# Nanobody substitutions against a small Ras-like GTPase from Methanopyri

Target sequence: MISEDSGSNEDREVKIAVIGPEDAGKTTVVRQLSDKFTTVSPRGKTVGIDFGKCKYYEGVYMFGVPGHLRFKFVMRLGARNADGMILVIDSADPRIDKAVKIYNIVKSVVKNPHRVVVFANKQDLPDALSPEQVGELVKRALGISPPVIGTVAIKGEGLREGLDTLLFQPTYNGTNEIDDIEIKGIR

Starting nanobody, numbered sequentially like the target: QVQLQESGGGLVQAGGSLRLSCAASEHTDSIIGVGWFRQAPGKEREFVAAIIWRTGSPYYADSVKGRFTISRDNAKRTQYLQMSSLKPEDTAVYYCAARALRRNNGGYVLKFYWGQGTQVTVSS

Every structure and binding outcome here is a computational prediction, not a measurement.

## D29P, I52L and T55S

In the binder's CDR2, Ile52 rests against target Asp164 and Thr165, while Thr55 grazes Glu161. Asp29, in CDR1, has no steady partner.

All told, this variant is predicted to bind more strongly and becomes the reference, the design to beat. Leu52 meets target Glu161 and Asp164, while Pro29 and Ser55 remain peripheral. Binder Tyr108 gains a hydrogen bond to Glu58, and Asp62 loses its salt bridge to Lys139. Leucine may fit better, but no substitution can be credited alone.

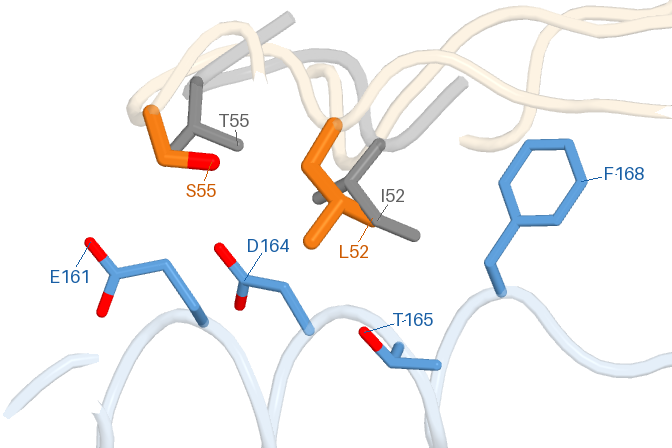
I52L and T55S near target Glu161, Asp164 and Thr165, with old side chains gray, new ones orange and target residues blue. Throughout, dashed lines are the polar contacts of just the one model drawn; only those that persist from model to model count as bonds in the text.

## L110R

Leu110, in CDR3, lies against target Leu167 and shares a backbone hydrogen bond with Ile181.

The binder with L110R should bind far less avidly than the reference, which stays. No reliable pose emerges. A long, charged side chain probably suits this hydrophobic spot poorly.

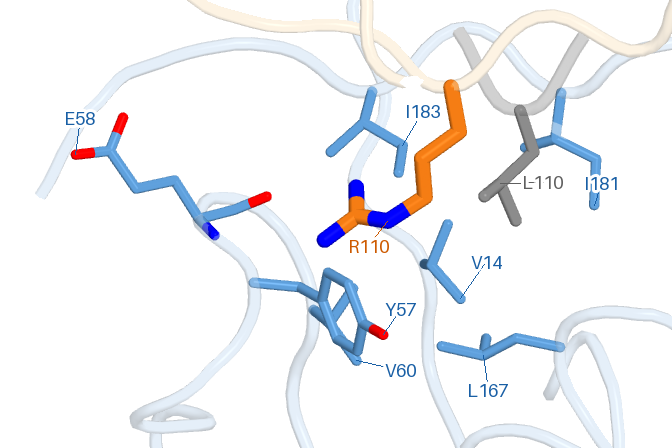
L110R laid onto the reference pose, near target Val14, Val60 and Leu167.

## R54S

CDR2's Arg54 leans on target Arg160, putting two positive charges close together.

Computed against the reference, R54S is positive for binding and is carried forward. Ser54 keeps the contact and hydrogen-bonds to Arg160. Elsewhere, binder Leu110 picks up Val14, and Tyr108 loses its bond to Glu58. Relief of charge repulsion is the likely benefit.

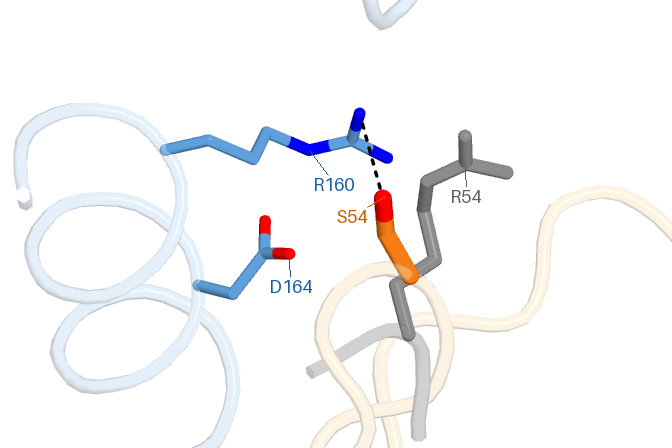
R54S beside target Arg160 and Asp164.

## G35T, L101Q and N105I

In CDR3, Leu101 sits against target Tyr57 and Val60, and Asn105 brushes Asp11. CDR1's Gly35 skims Phe168.

This set underperforms the reference by a wide predicted margin and is dropped. Gln101 keeps Tyr57 and bonds to the Glu58 backbone but loses Val60, while Thr35 and Ile105 make only faint contacts. The pose shifts, taking framework Phe37 off target Phe168 and Pro170, and Arg45 off Ile178. Lost hydrophobic contact may outweigh the new bond.

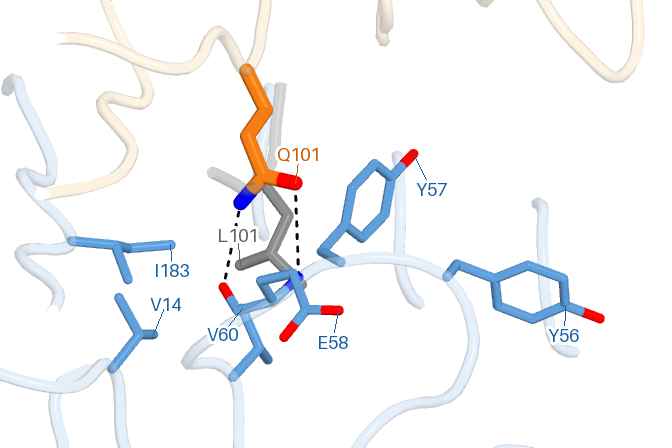
L101Q among target Tyr57, Glu58 and Val60.

## L101R

Here binder Leu101, the neighbor of target Tyr57 and Val60, changes alone.

The prediction is a large regression, so the reference stands. Arg101 keeps only Tyr57. As the binder shifts, its Phe47 leaves target Phe168, and two hydrogen bonds go: Ser54 to Arg160, and Arg99 to the Phe168 backbone. The site seems to prefer a compact, nonpolar side chain.

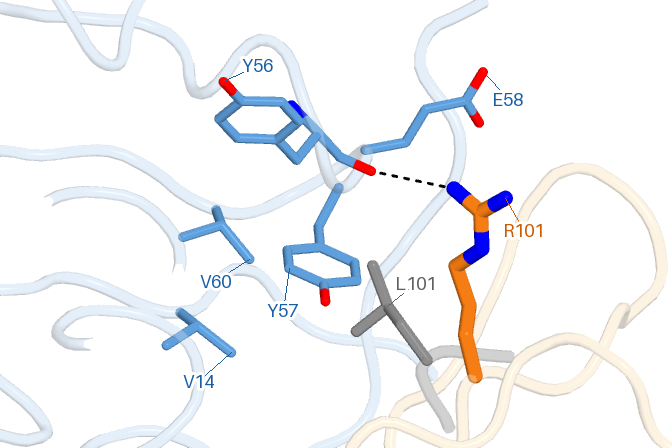
L101R near target Tyr57, Glu58 and Val60.

## V34I, G35D and Y108Q

CDR1's Val34 and Gly35 only graze target Phe168. Tyr108, in CDR3, lies over Glu58 and Gly59 and pairs backbone to backbone with Arg12.

Altogether, the modelled variant binds much more weakly and is set aside. It has no dependable pose to inspect. Placing a charge near Phe168 or removing the ring at 108 could each be costly.

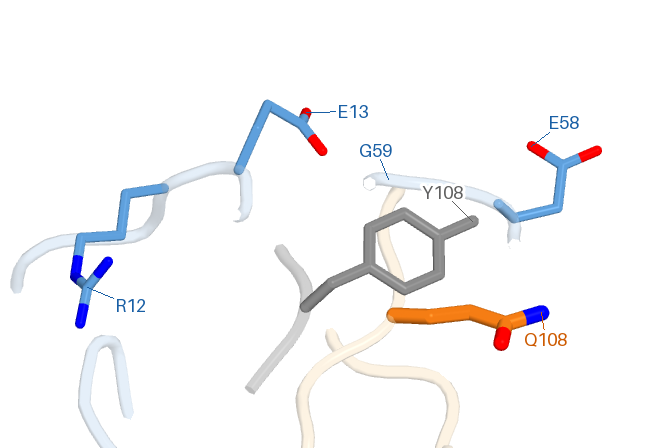
Y108Q overlaid on the reference pose, with target Arg12, Glu58 and Gly59.

## L110F

Binder Leu110 now touches both Val14 and Leu167 on the target.

With L110F, the binder should bind far less avidly, and leucine stays. Phe110 keeps both partners. Binder Ser54 gains a hydrogen bond to Asp164, while Arg99 loses its bond to the Phe168 backbone. These small changes hardly explain so large a drop. Since arginine also fares badly, leucine's size and shape may matter as much as its hydrophobicity.

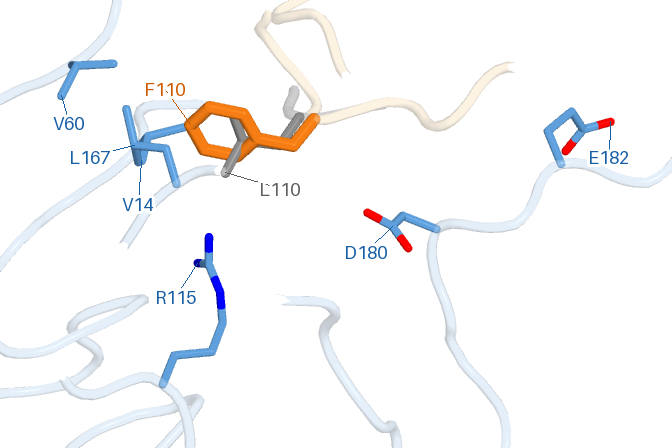
L110F near target Val14, Arg115 and Leu167.

## L52A, L101F and L110K

Three binder leucines change. Leu52 touches target Glu161, Asp164 and Thr165, Leu101 touches Tyr57 and Val60, and Leu110 touches Val14 and Leu167.

The computed outcome is strongly negative for binding, and none is kept. The binder finds no convincing placement. Lys110 echoes the charge of L110R, though shrinking 52 or enlarging 101 may also hurt.

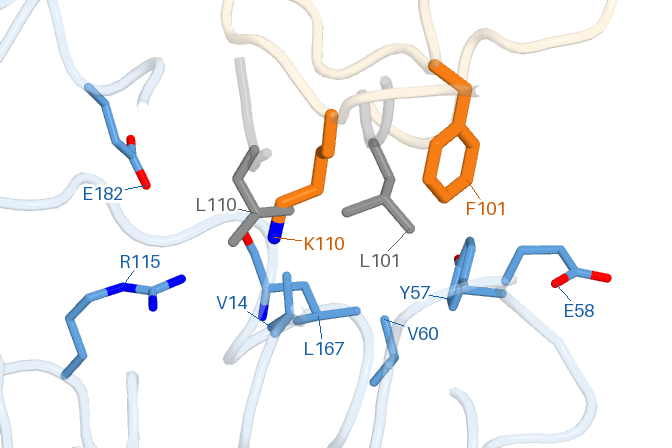
L110K and L101F laid onto the reference pose, near target Val14, Tyr57, Val60 and Leu167.

## Y108F

This substitution removes the hydroxyl from binder Tyr108, which covers target Glu58 and Gly59 and bonds to the Arg12 backbone.

The variant roughly matches the reference in predicted binding, and tyrosine is retained. Phe108 preserves all these contacts, and binder Arg103 gains a salt bridge to Glu58. The hydroxyl appears dispensable in this setting.

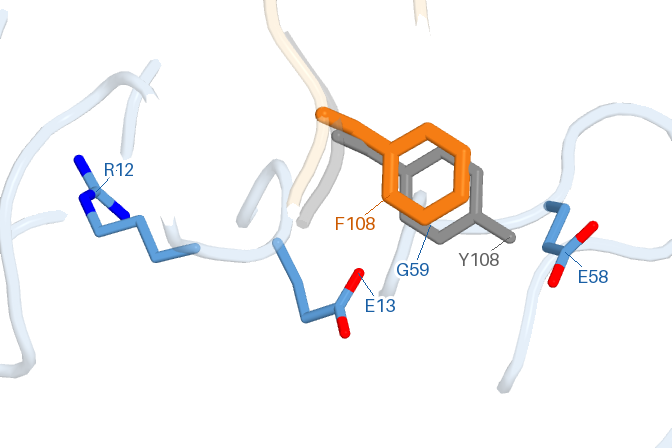
Y108F beside target Arg12, Glu58 and Gly59.

## I32R, L52W and Y108G

CDR1's Ile32 nestles among target Tyr57, Asp164, Leu167 and Phe168. Binder Leu52 lies along the helix bearing Glu161, Asp164 and Thr165, and Tyr108 covers Glu58 and Gly59.

Modelling shows a steep step back from the reference, which holds. No pose can be trusted. Charge in a largely hydrophobic cluster, bulk against the helix and a missing ring are all plausible causes.

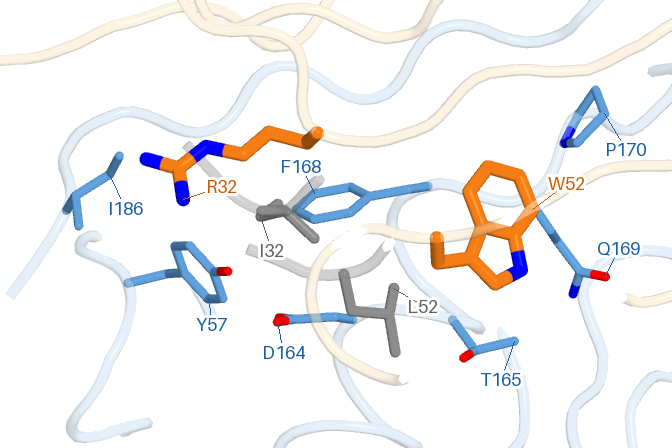
L52W and I32R near target Tyr57, Asp164, Thr165 and Phe168.

## S55R, R99P and G106L

CDR3's Arg99 hydrogen-bonds to the backbone of target Leu167, Phe168 and Gln169, rests on Phe168 and forms a salt bridge with Glu182, despite the like charge of nearby Arg115. Binder Ser55 and Gly106 lightly touch Glu161 and Asp11, respectively.

On balance, this variant is expected to bind far more weakly and is discarded. Its pose is unresolved. Proline cannot donate arginine's hydrogen bonds, making it a likely contributor.

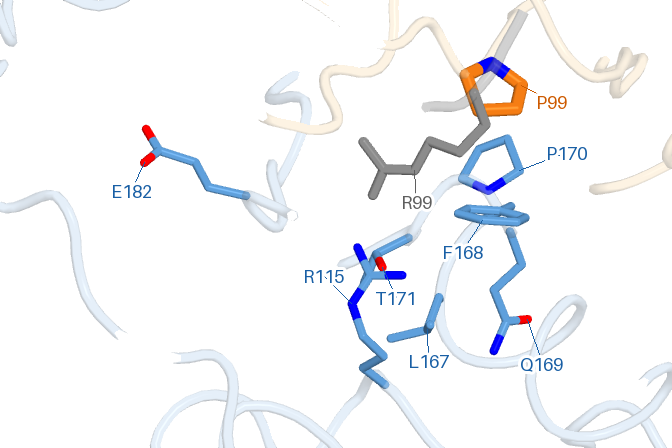
R99P with target Leu167, Phe168, Gln169 and Glu182.

## G33A, R99N and G106L

Binder Arg99, with its bonds to the target backbone, is again replaced along with Gly106, near Asp11. CDR1's Gly33 skims Phe168.

This binder should bind much less avidly than the reference, which remains. Ala33 and Asn99 both touch Phe168, but position 99 loses its backbone bonds and salt bridge, and Leu106 makes only glancing contacts. The pose shifts, and framework Phe37 and Arg45 lose contacts. Asparagine may be too short, although both Arg99 variants also carry G106L, which could share the blame.

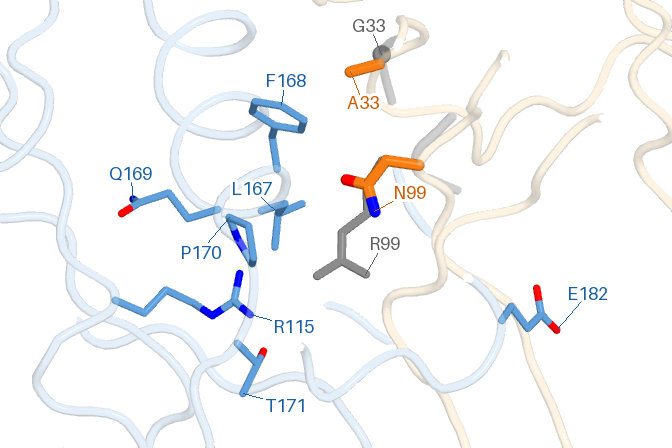
R99N and G33A near target Leu167, Phe168 and Gln169.

## I32S, L52F and G106A

Binder Ile32 contacts target Tyr57, Asp164, Leu167 and Phe168. Leu52 lines the Glu161–Thr165 stretch, and Gly106 brushes Asp11.

The computed effect on binding is sharply negative, leaving the reference in place. No credible pose results. Serine probably underfills the hydrophobic site, but crowding at 52 or a less flexible loop at 106 could also matter.

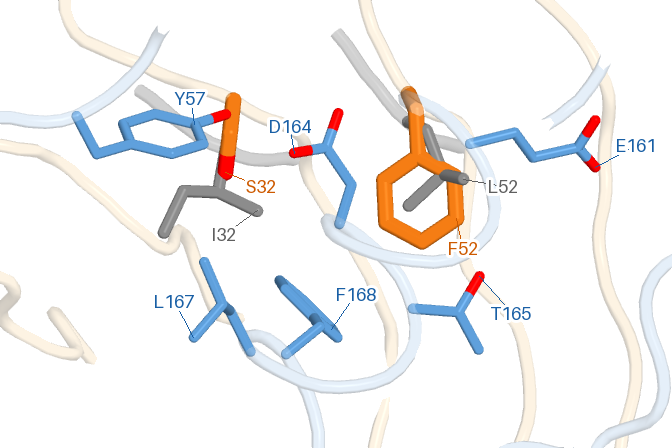
L52F and I32S among target Tyr57, Asp164, Leu167 and Phe168.

## A50P, S57Y and N105F

In CDR2, Ala50 touches target Phe168 and Ser57 touches Glu161. CDR3's Asn105 grazes Asp11.

The set falls far below the reference in the predictions and is not kept. Pro50 retains Phe168, the new tyrosine adds Ile149, and Phe105 skims Ser6, Asn9 and Glu10. But the pose moves, breaking the bonds from binder Ser54 to Arg160 and from Arg99 to Phe168. Proline may distort its strand, or the new rings may displace the binder.

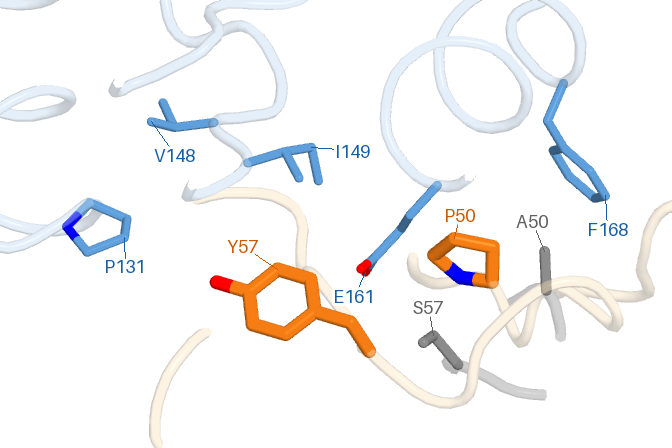
S57Y and A50P near target Ile149, Glu161 and Phe168.

## L101F, Y108M and L110H

Three CDR3 contacts change: Leu101 against target Tyr57 and Val60, Tyr108 against Arg12, Glu58 and Gly59, and Leu110 against Val14 and Leu167.

This is a major predicted regression, and the reference is unchanged. Phe101 adds Leu167, but Met108 keeps only Glu58 and His110 only Val14. The pose shifts, CDR2 exchanges several contacts, and binder Arg99 loses its bond to Phe168. The losses at 108 and 110 probably outweigh the gains.

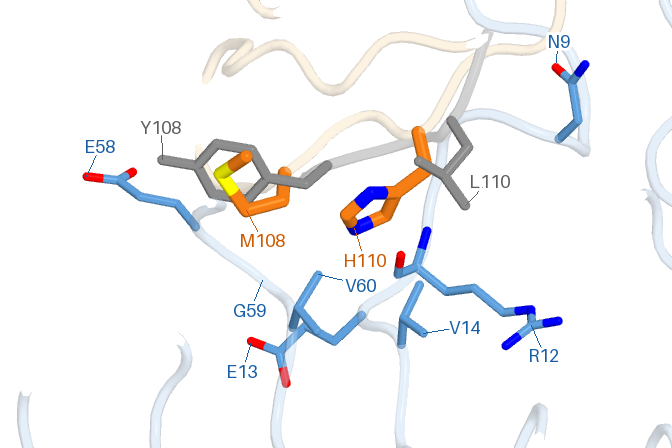
L110H and Y108M near target Arg12, Val14, Glu58 and Gly59.

## S57T, L101V and V109H

Binder Ser57 rests on target Glu161 and Leu101 on Tyr57 and Val60. CDR3's Val109 hardly reaches Ile183.

All told, the variant is predicted to bind more strongly and becomes the reference. Thr57 hydrogen-bonds to Glu161 and His109 lies against Arg12, while Val101 only brushes its neighbors. In a shifted pose, binder Tyr59 bonds to Thr165, Phe37 trades Phe168 and Pro170 for Ile183, and Phe47 leaves Phe168. The new contacts may drive the gain, with compact valine merely tolerated, but their effects cannot be separated.

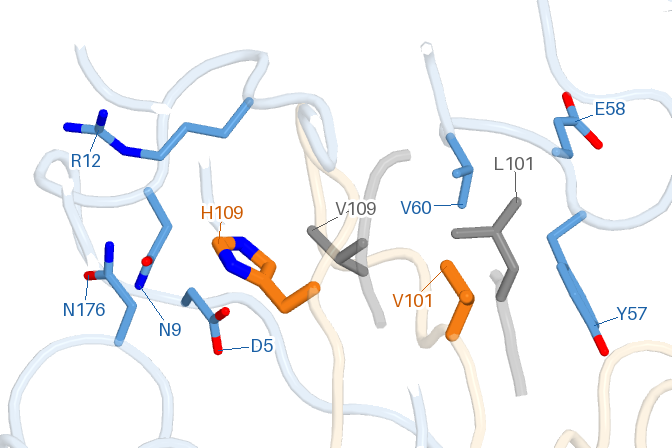
V109H and L101V near target Arg12, Tyr57, Glu58 and Val60.

## W53R, R103K and N105A

Trp53 in CDR2 and Arg103 and Asn105 in CDR3 have no steady contact with the target.

The binder with these substitutions should bind less avidly than the reference, so they are dropped. The replacements find no steady partners either, yet the pose shifts. Binder Phe37, Thr57 and Asn104 lose contact with Ile183, Glu161 and Asp5, respectively, while Ser54, Tyr59 and Val101 gain contacts. Any cause is presumably indirect, perhaps a change in loop shape.

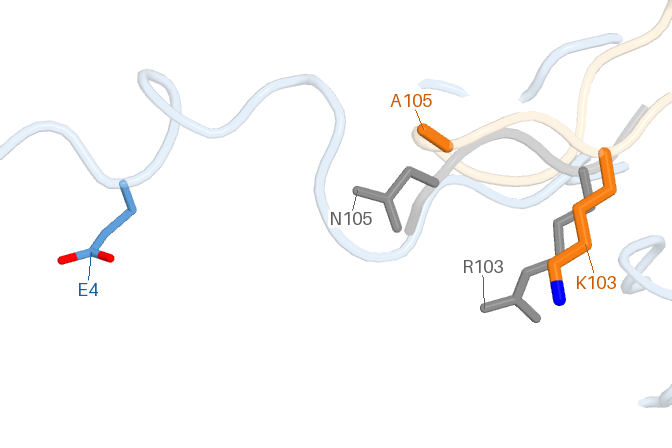
N105A and R103K with target Glu4.

## The best design

The best design carries D29P, I52L, R54S, T55S, S57T, L101V and V109H. It is predicted to bind far better than the starting nanobody, with a confidently modelled interface.

Final sequence: QVQLQESGGGLVQAGGSLRLSCAASEHTPSIIGVGWFRQAPGKEREFVAAILWSSGTPYYADSVKGRFTISRDNAKRTQYLQMSSLKPEDTAVYYCAARAVRRNNGGYHLKFYWGQGTQVTVSS

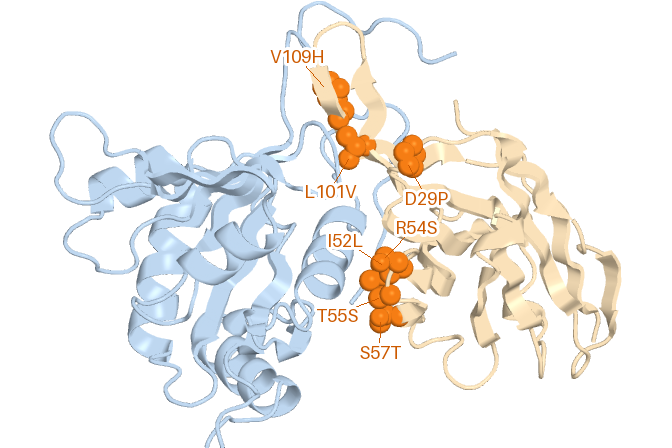
The final complex, with the target pale blue, the binder pale orange and side chains that differ from the start as orange spheres.

## What this target wants

The predictions favor a well-fitted hydrophobic core around target Leu167 and Phe168, supplied by binder Ile32, Ala50, Leu110 and Phe112. Leucine at 110 has the firmest support, since both arginine and phenylalanine do far worse on their own. Arg99 ties this core to the target backbone and looks worth keeping, though it is never changed alone.

Along the target helix from Arg160 to Thr165, they favor a medium aliphatic residue at binder position 52 and small hydroxyl residues at 54, 55 and 57, with Tyr59 bonding to Thr165. Removing the positive charge opposite Arg160 is the only improvement traced to a single substitution.

In CDR3, the models favor leucine or valine at 101 and an aromatic ring at 108. In the final complex, the backbones of Gly106 and Tyr108 bond to the target's Asp11–Arg12 segment, with His109 alongside. Framework Phe37, Arg45, Phe47 and Trp114 meet the target's C-terminal tail, although such contacts vary with the pose.

The changes to avoid, as predicted, are positive charge at 54, 101 or 110 and extra bulk at 110. Polar residues at 32, large size changes at 52, bulk at 101 and replacing Gly106 also look risky, but that evidence comes only from combined substitutions.